Engineer: What is the target, and where does the binder sit on it?

Analyst: It is a response regulator transcription factor from Microbacterium, possibly just one domain of it. The site is an arginine-rich helix and an adjoining loop. All structures and binding effects here are computed, not measured.

Engineer: The target sequence is: MGASSPMIAVVIDDDAAERSSVIEVLARAGLAVHSVSPATAVESVRRYSPVVTVLSIDIPDIPDTDGFEIARRIRAESATYLVVLSTRSAQSDVILGYQSGADCYMTKPLRPLELRARVEAMLRRARRS

The starting design, a 71-residue minibinder, is: MKDELEKFFDSMKIELFSLIENLDIDEGEEIFLKYYDQFEKFASENGYDPRAYDDDFEDLWDELMDRFRKR

Predicted complex (target, then binder):
């Protein structure tokens, strides 16, 4: 019996430095990471069936689609643990994030250690099921 | 002499390891994150860089997880 393939994470984040930090956290957690564009986010989640998806909702180049809509579309098709990253910290925005299907809402600037802790907890829950 | 931020971190670390003796891993992670939040707030409110101990917190996380794995 060969080693099983690692569980998969999908990352949607247009900020290159932030994206690299997210990828590093997820890779250290043992996940195979696929970084994808906002335009392919929903299809990529469907394709890869990730255990964890990290979505930055601050997407300036798609004026007809907000990041919360992407989160809703992902949740409609997947049980992935969904971590939303956002510069928007108002309580109404946080509530909207959870209403859109987020399991975790993290305000920017990214706190890599918080992301690590949240992801590792999610992985333990996934392994128990 | 240790500065205020270092004293806060050291005190918190001692308290954390005492508390986890009676906690499961999920509870331990939750209280770890609570302490990380408290540290960041303390640092910010007192004019320190809240990220100054991120490497130390990563080491602390690794030690915490290792303790739970050895149970």
């Amino acid at each position: 019996m060969g080693a099983s393939s690692p569980m998969i994470a999908v990352v949607i984040d247009d900020d290159a430095a932030e994206r690299s930090s997210v990828i590093e956290v997820l890779a250290r957690a043992g996940l195979a990471v696929h970084s994808v564009s906002p335009a392919t986010a929903v299809e990529s989640v469907r394709r890869y069936s990730p255990v964890v998806t990290v979505l930055s909702i601050d997407i300036p180049d798609i004026p007809d689609t907000d990041g919360f809509e992407i989160a809703r579309r992902i949740r409609a098709e997947s049980a992935t643990y969904l971590v939303v990253l956002s510069t928007r910290s108002a309580q109404s925005d946080v509530i909207l994030g959870y209403q859109s299907g987020a399991d975790c809402y993290m305000t920017k600037p990214l706190r890599p250690l918080e992301l690590r802790a949240r992801v590792e907890a999610m992985l333990r829950r996934a392994r128990r099921s | 002499m240790k500065d205020e931020l270092e004293k806060f971190f050291d005190s918190m670390k001692i308290e954390l390891f005492s508390l986890i003796e009676n906690l499961d891993i999920d509870e331990g992670e939750e209280i770890f994150l609570k302490y990380y939040d408290q540290f960041e707030k303390f640092a910010s409110e007192n004019g320190y860089d809240p990220r100054a101990y991120d490497d130390d917190f990563e080491d602390l996380w690794d030690e915490l997880m290792d303790r739970f794995r050895k149970r």

How do they meet?

Analyst: Through the binder's second and third helices. The target offers nonpolar Leu113, Ala117 and Ala121 among charged residues, including Arg111 in the loop and Arg116, Glu120 and Arg124 on the helix. The binder lays Phe32, Leu33, Tyr36 and Trp61 on this face, while its acidic side chains pair with arginines.

Engineer: I'll call the best design so far the reference. Does Glu29Thr compromise binding relative to the start?

Analyst: No, it's a large predicted improvement, and this mutant becomes the reference. In the second helix, the binder's Glu29 lies against target Ala121 and forms a salt bridge with Arg124. Threonine gives up that bridge but touches both Ala117 and Ala121. Nearby, binder Ile25 reaches Ala121, Leu33 leaves Ala117, and Asp26 trades target Arg124 for Arg125. Alanines leave a shallow nonpolar surface, which plausibly suits a short, methyl-bearing side chain better than a long charged one.

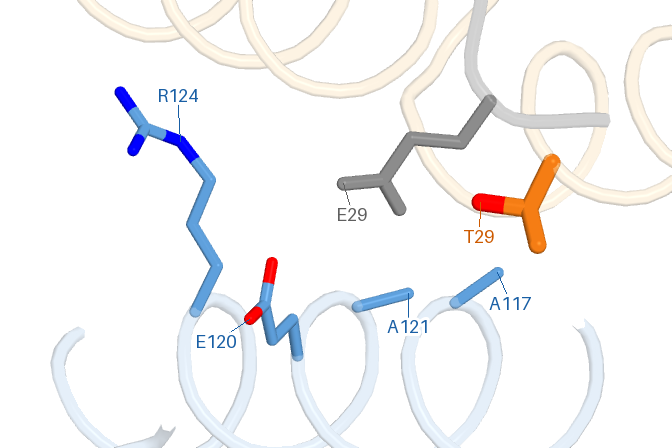
Glu29Thr beside target Ala117, Glu120, Ala121 and Arg124, with the old side chain gray, the new one orange and the target's residues blue. Dashes in these pictures mark polar contacts in a single prediction; a bond that most other predictions lack is treated as absent in the text.

Engineer: What's Phe9His/Glu40His likely to do to binding?

Analyst: Likely diminish it. Position 9, in the first helix, has no lasting target contact as either residue. Glu40, in the second, forms a salt bridge with target Arg111, whereas histidine only rests against it. The binder's Met65 and Phe68 also lose hold of target Arg124, though Leu33 regains Ala117. The lost charge pair is a reasonable suspect, but this mutant can't separate the changes.

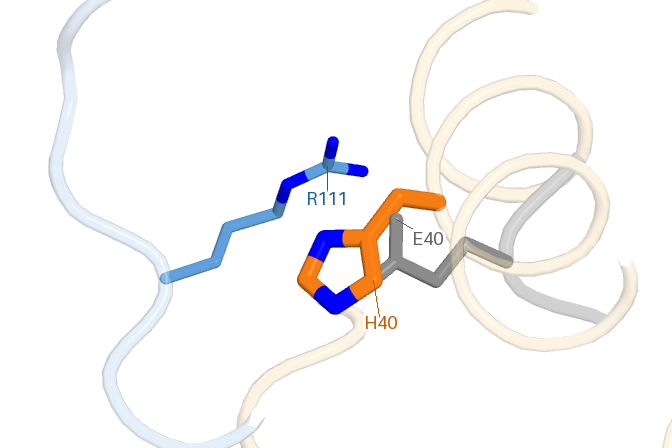
Glu40His beside target Arg111.

Engineer: After Glu40His alone, how well does this binder bind?

Analyst: Probably less well than the reference. The salt bridge to target Arg111 goes, and here the histidine makes no stable contact. A mostly uncharged ring can't match a carboxylate's attraction to arginine, which may explain why this change carries a cost by itself.

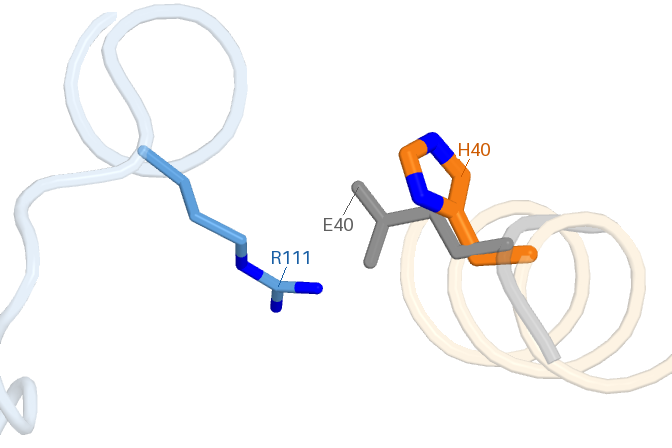
The single change Glu40His near target Arg111.

Engineer: How does Phe32Ser/Tyr36Phe stack up against the reference?

Analyst: Far behind it in predicted binding. Both positions are in the second helix. Phe32 covers target Leu113 and Ala117, and serine reaches neither. Position 36 keeps Leu113 but loses Arg111. Further along, binder Ile25 leaves Ala121, Asp26 moves from target Arg125 to Arg124 and Arg128, and Thr29 hydrogen-bonds to Arg124. Stripping a ring off a hydrophobic patch looks more damaging than removing a hydroxyl, though neither change is isolated here.

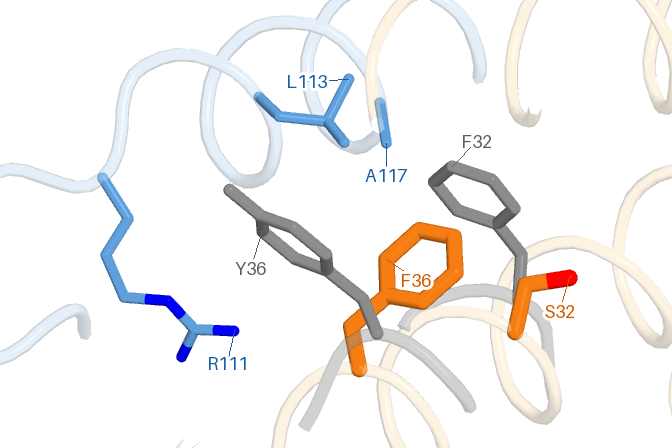
Phe32Ser/Tyr36Phe with target Arg111, Leu113 and Ala117.

Engineer: Before I put Glu58Ile on the order sheet, does it hurt binding?

Analyst: Yes, binding is predicted to suffer. From the third helix, Glu58 leans on target Leu113 and pairs with Arg116. Isoleucine only grazes them, and binder Asp62 ends up near the like-charged target Glu120. Being hydrophobic apparently isn't enough beside Leu113, since glutamate supplies both reach and a complementary charge.

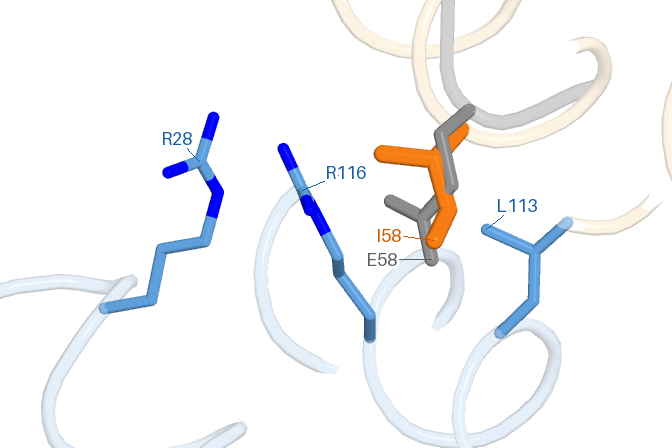
Glu58Ile with target Arg28, Leu113 and Arg116.

Engineer: Does the Asp10Glu mutant bind more tightly than the reference?

Analyst: No, predicted binding is essentially unchanged. This first-helix position keeps its charge and stays off the target, so the extra methylene has little to act on.

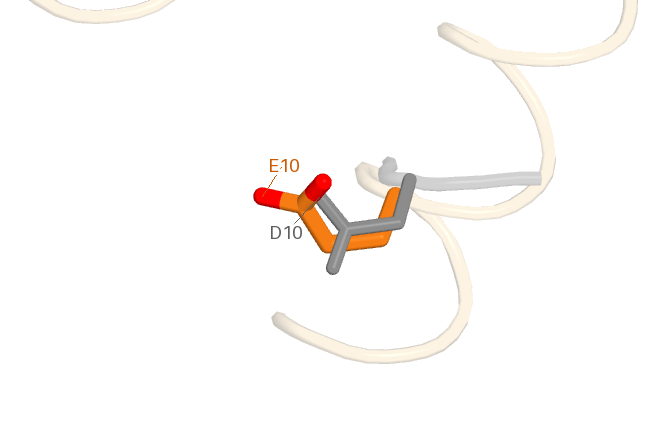
Asp10Glu, with no target residue close enough to draw.

Engineer: Does Lys41Gln compromise binding?

Analyst: No, it's expected to match the reference. Although Lys41 follows Glu40 in the second helix, neither it nor glutamine holds a target contact. Removing a positive charge here brings no evident benefit, even against so many arginines.

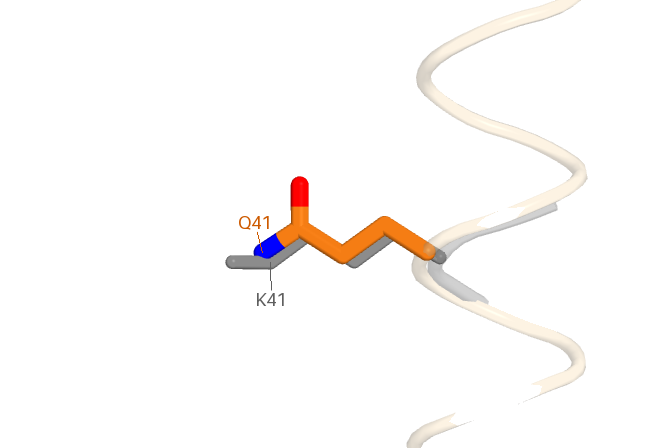
Lys41Gln, with no target residue in drawing range.

Engineer: What's Ile25Gln/Asp37Trp likely to do?

Analyst: Likely weaken binding. These changes lie toward opposite ends of the second helix. Ile25 touches target Ala121 and Arg124, while glutamine keeps only Arg124. Asp37 forms a salt bridge with target Arg111, and tryptophan finds no steady partner. Binder Thr29 and Phe32 also slip off Ala121 and Ala117, respectively, despite some new contacts with Arg124 and Ala117. Lost nonpolar packing and the lost charge pair could both contribute.

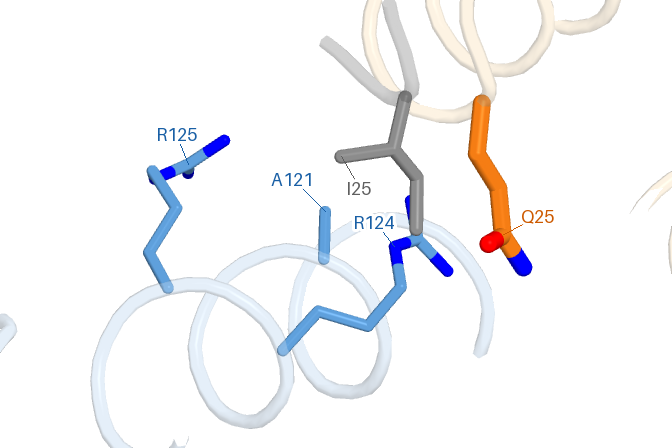
Ile25Gln with target Ala121, Arg124 and Arg125.

Engineer: After Glu15Ile, how well does it bind?

Analyst: Probably about as well as before. Swapping an acid for a hydrophobe is chemically drastic, but this first-helix position doesn't engage the target either way.

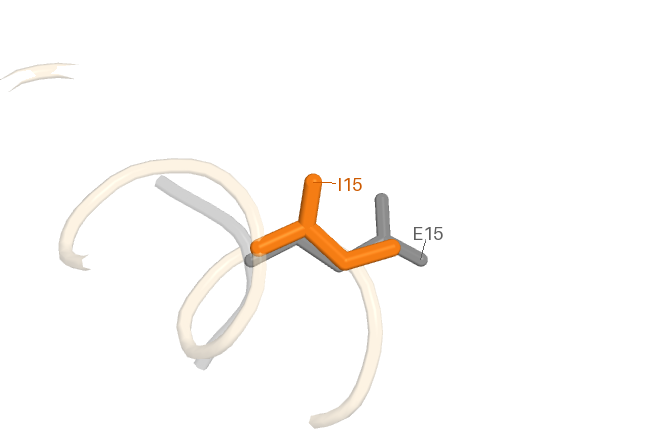
Glu15Ile, with no target residue near enough to show.

Engineer: How does Leu33Val/Glu58Lys compare with the reference?

Analyst: Its predicted binding falls far behind. Leu33, midway along the second helix, lies against target Glu114 and Arg118, and the shorter valine reaches only Glu114. Lys58 still touches target Leu113 but loses the bridge to Arg116. Binder Trp61 also comes off Arg116, while Thr29 picks up Arg118. Reversing a charge beside an arginine is plausibly costly, which fits the Glu58Ile result, but valine's share is unknown.

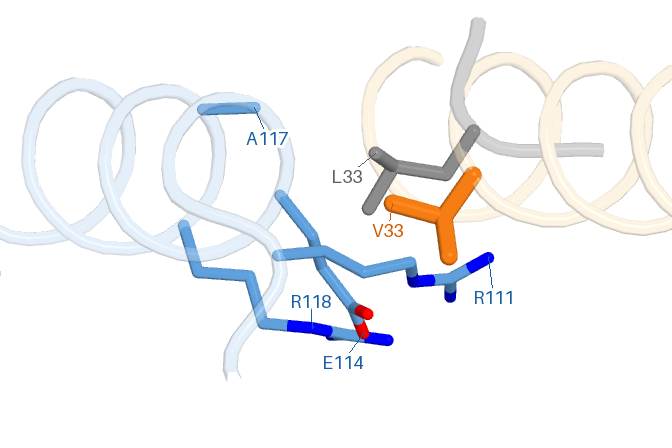
Leu33Val with target Arg111, Glu114, Ala117 and Arg118.

Engineer: If I order Leu33Gln/Glu40Gln, does binding suffer?

Analyst: Yes, severely, according to the prediction. The model can't place this mutant reliably, so there are no new contacts to describe. The changes replace the leucine lying against target Glu114 and Arg118 with a polar residue, and neutralize the acid paired with Arg111. Either could matter, or both.

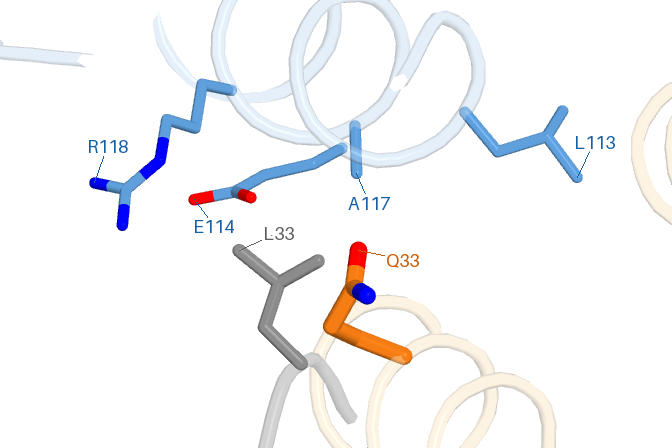
Leu33Gln with target Leu113, Glu114, Ala117 and Arg118.

Engineer: Does Asp37Ser/Phe68Ala bind more tightly than the reference?

Analyst: No, modelled binding is weaker. Serine turns the salt bridge with target Arg111 into a hydrogen bond. Position 68, in the third helix, hydrogen-bonds to target Arg124 through its backbone, so alanine keeps that link. The contacts point toward the lost charge, though removing the phenylalanine ring may also cost something.

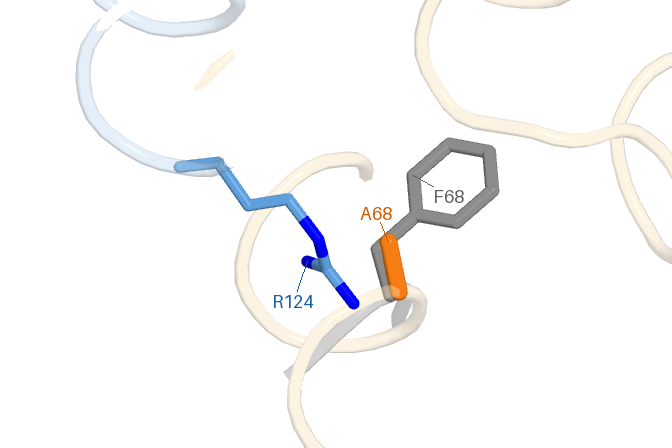
Phe68Ala beside target Arg124.

Engineer: Does Asp37Gln compromise binding?

Analyst: Yes, the prediction says it does. Glutamine hardly brushes target Arg111, where aspartate forms a salt bridge. Binder Tyr36 loses Arg111 too, and Met65 leaves Arg124, while Leu33 gains Ala117. This isolates position 37 and, with the serine and tryptophan mutants, suggests that its negative charge matters.

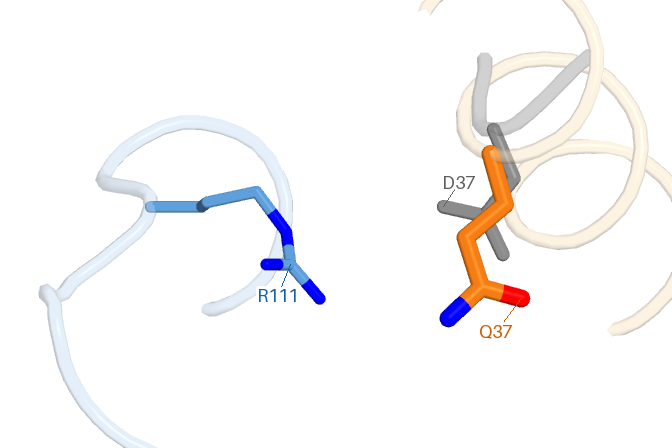
Asp37Gln beside target Arg111.

Engineer: What's Glu40His/Trp61Tyr likely to do to binding?

Analyst: Likely enhance it, and this mutant becomes the reference, carrying both changes along with Thr29. His40 rests on target Arg111 without a salt bridge. In the third helix, Trp61 contacts target Arg116 and Ala117 and hydrogen-bonds to Glu120. Tyrosine preserves all that and also presses against Leu113 and Glu120. Binder Asp26 shifts from target Arg125 to Arg124 and Arg128, Thr29 hydrogen-bonds to Arg124, and Ile25 leaves Ala121.

Since Glu40His alone is unfavorable, I infer that tyrosine drives the gain, perhaps because its smaller ring seats better while still donating a hydrogen bond. But no mutant has Trp61Tyr alone, so the changes could depend on each other.

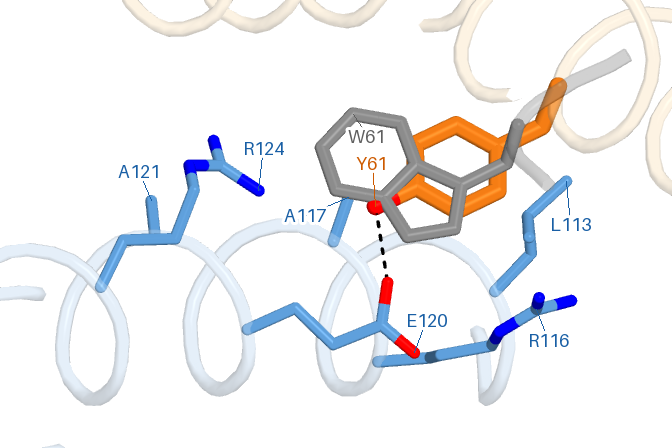
Trp61Tyr with target Leu113, Arg116, Ala117, Glu120, Ala121 and Arg124.

Engineer: After Glu15Ile/Tyr36Phe, how well does the binder bind?

Analyst: Probably about as well as the new reference. Position 15 again stays off the target. Tyr36 now touches target Arg111, Leu113 and Glu114, and phenylalanine keeps all but Glu114. The hydroxyl seems dispensable, which casts more suspicion on Phe32Ser in the earlier pair, although the reference has changed since then.

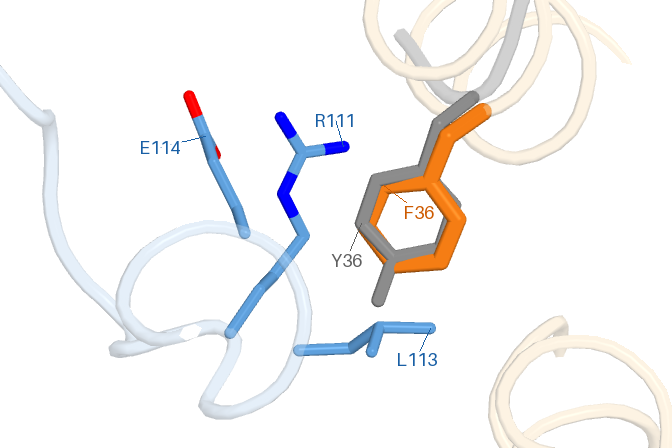
Tyr36Phe with target Arg111, Leu113 and Glu114.

Engineer: How does Arg67Ile stack up?

Analyst: Roughly level in predicted binding. It sits in the third helix, but neither arginine nor isoleucine makes a sustained target contact there.

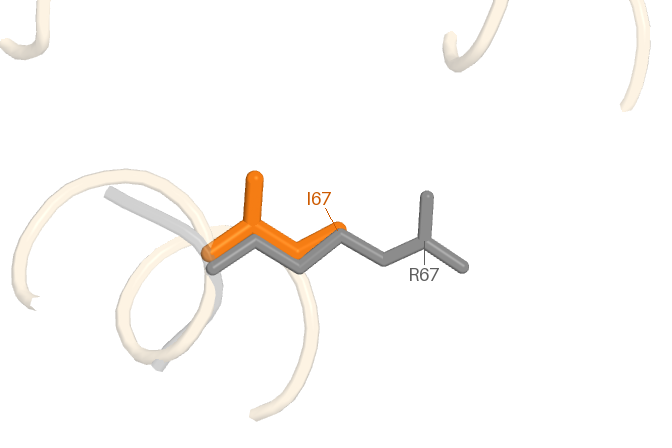
Arg67Ile, with no target residue close enough to appear.

Engineer: Before I order Tyr36Phe/Leu64Val, does it hurt binding?

Analyst: No, it's predicted to be essentially neutral. Phe36 retains target Arg111, Leu113 and Glu114, again suggesting that the ring does the work. Position 64, in the third helix, stays out of contact. Binder Glu30 gains a salt bridge with target Arg118, with no evident net benefit.

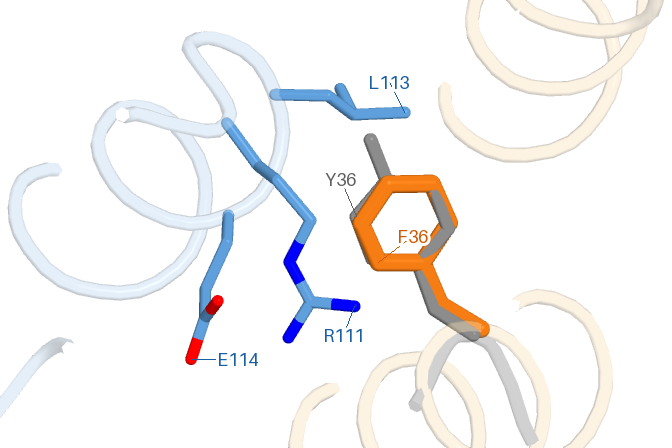
Tyr36Phe, from the mutant that also has Leu64Val, with target Arg111, Leu113 and Glu114.

Engineer: Does Ile31Ala bind more tightly than the reference?

Analyst: No, computed binding is essentially unchanged. This second-helix position has no regular target contact before or after. The bridge from binder Glu30 to target Arg118 appears again, so an added salt bridge doesn't guarantee a gain.

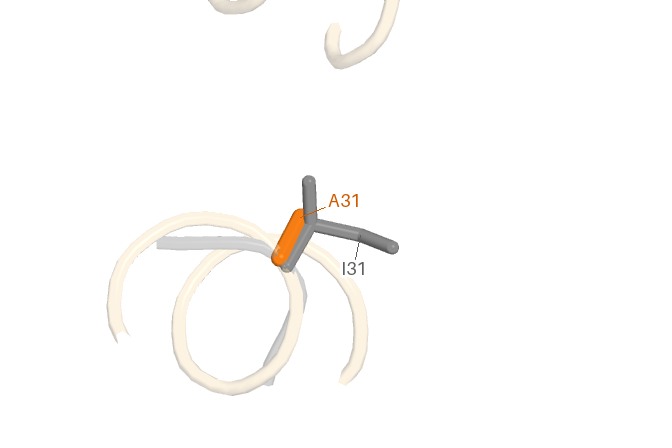
Ile31Ala, with no target residue close enough to draw.

Engineer: Which design comes out best overall?

Analyst: Glu29Thr/Glu40His/Trp61Tyr, which has a confidently modelled interface and is predicted to bind far better than the start. Its sequence is: MKDELEKFFDSMKIELFSLIENLDIDEGTEIFLKYYDQFHKFASENGYDPRAYDDDFEDLYDELMDRFRKR

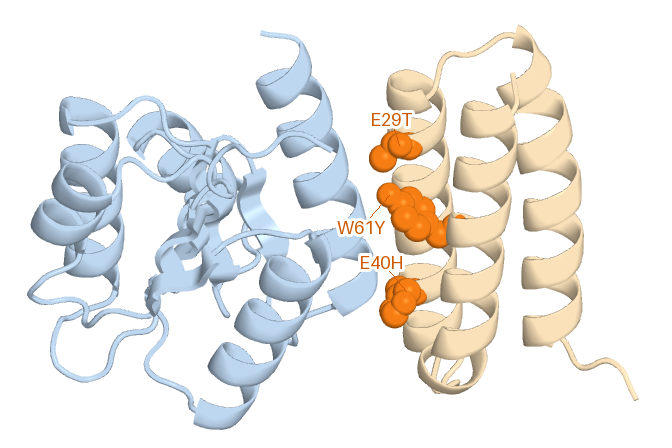
The final complex, with the target pale blue, the binder pale orange and the side chains that differ from the start as orange spheres.

Engineer: So what does this target want from a binder?

Analyst: The predictions favor close packing over target Leu113 and Ala117, flanked by acids facing the arginines. On the binder, that means a short threonine at 29, an aromatic ring at 36, and tyrosine at 61, which also hydrogen-bonds to target Glu120. They favor keeping hydrophobic Ile25, Phe32 and Leu33, though that evidence comes from paired changes.

For charge, they favor the binder's Asp37 against target Arg111, and Glu58, although its bridge to Arg116 is absent from the final model. Binder Asp26 pairs with Arg124 and Arg128, and Asp62 with Arg116, but neither is varied. His40 is part of the best design without evidence that it helps, and the single change favors glutamate there.

They argue against neutralizing position 37, putting a hydrophobic or positive residue at 58, and making 32 or 33 smaller or polar. The changes at 10, 15, 31, 41, 64 and 67, all out of contact with the target, make little difference to predicted binding.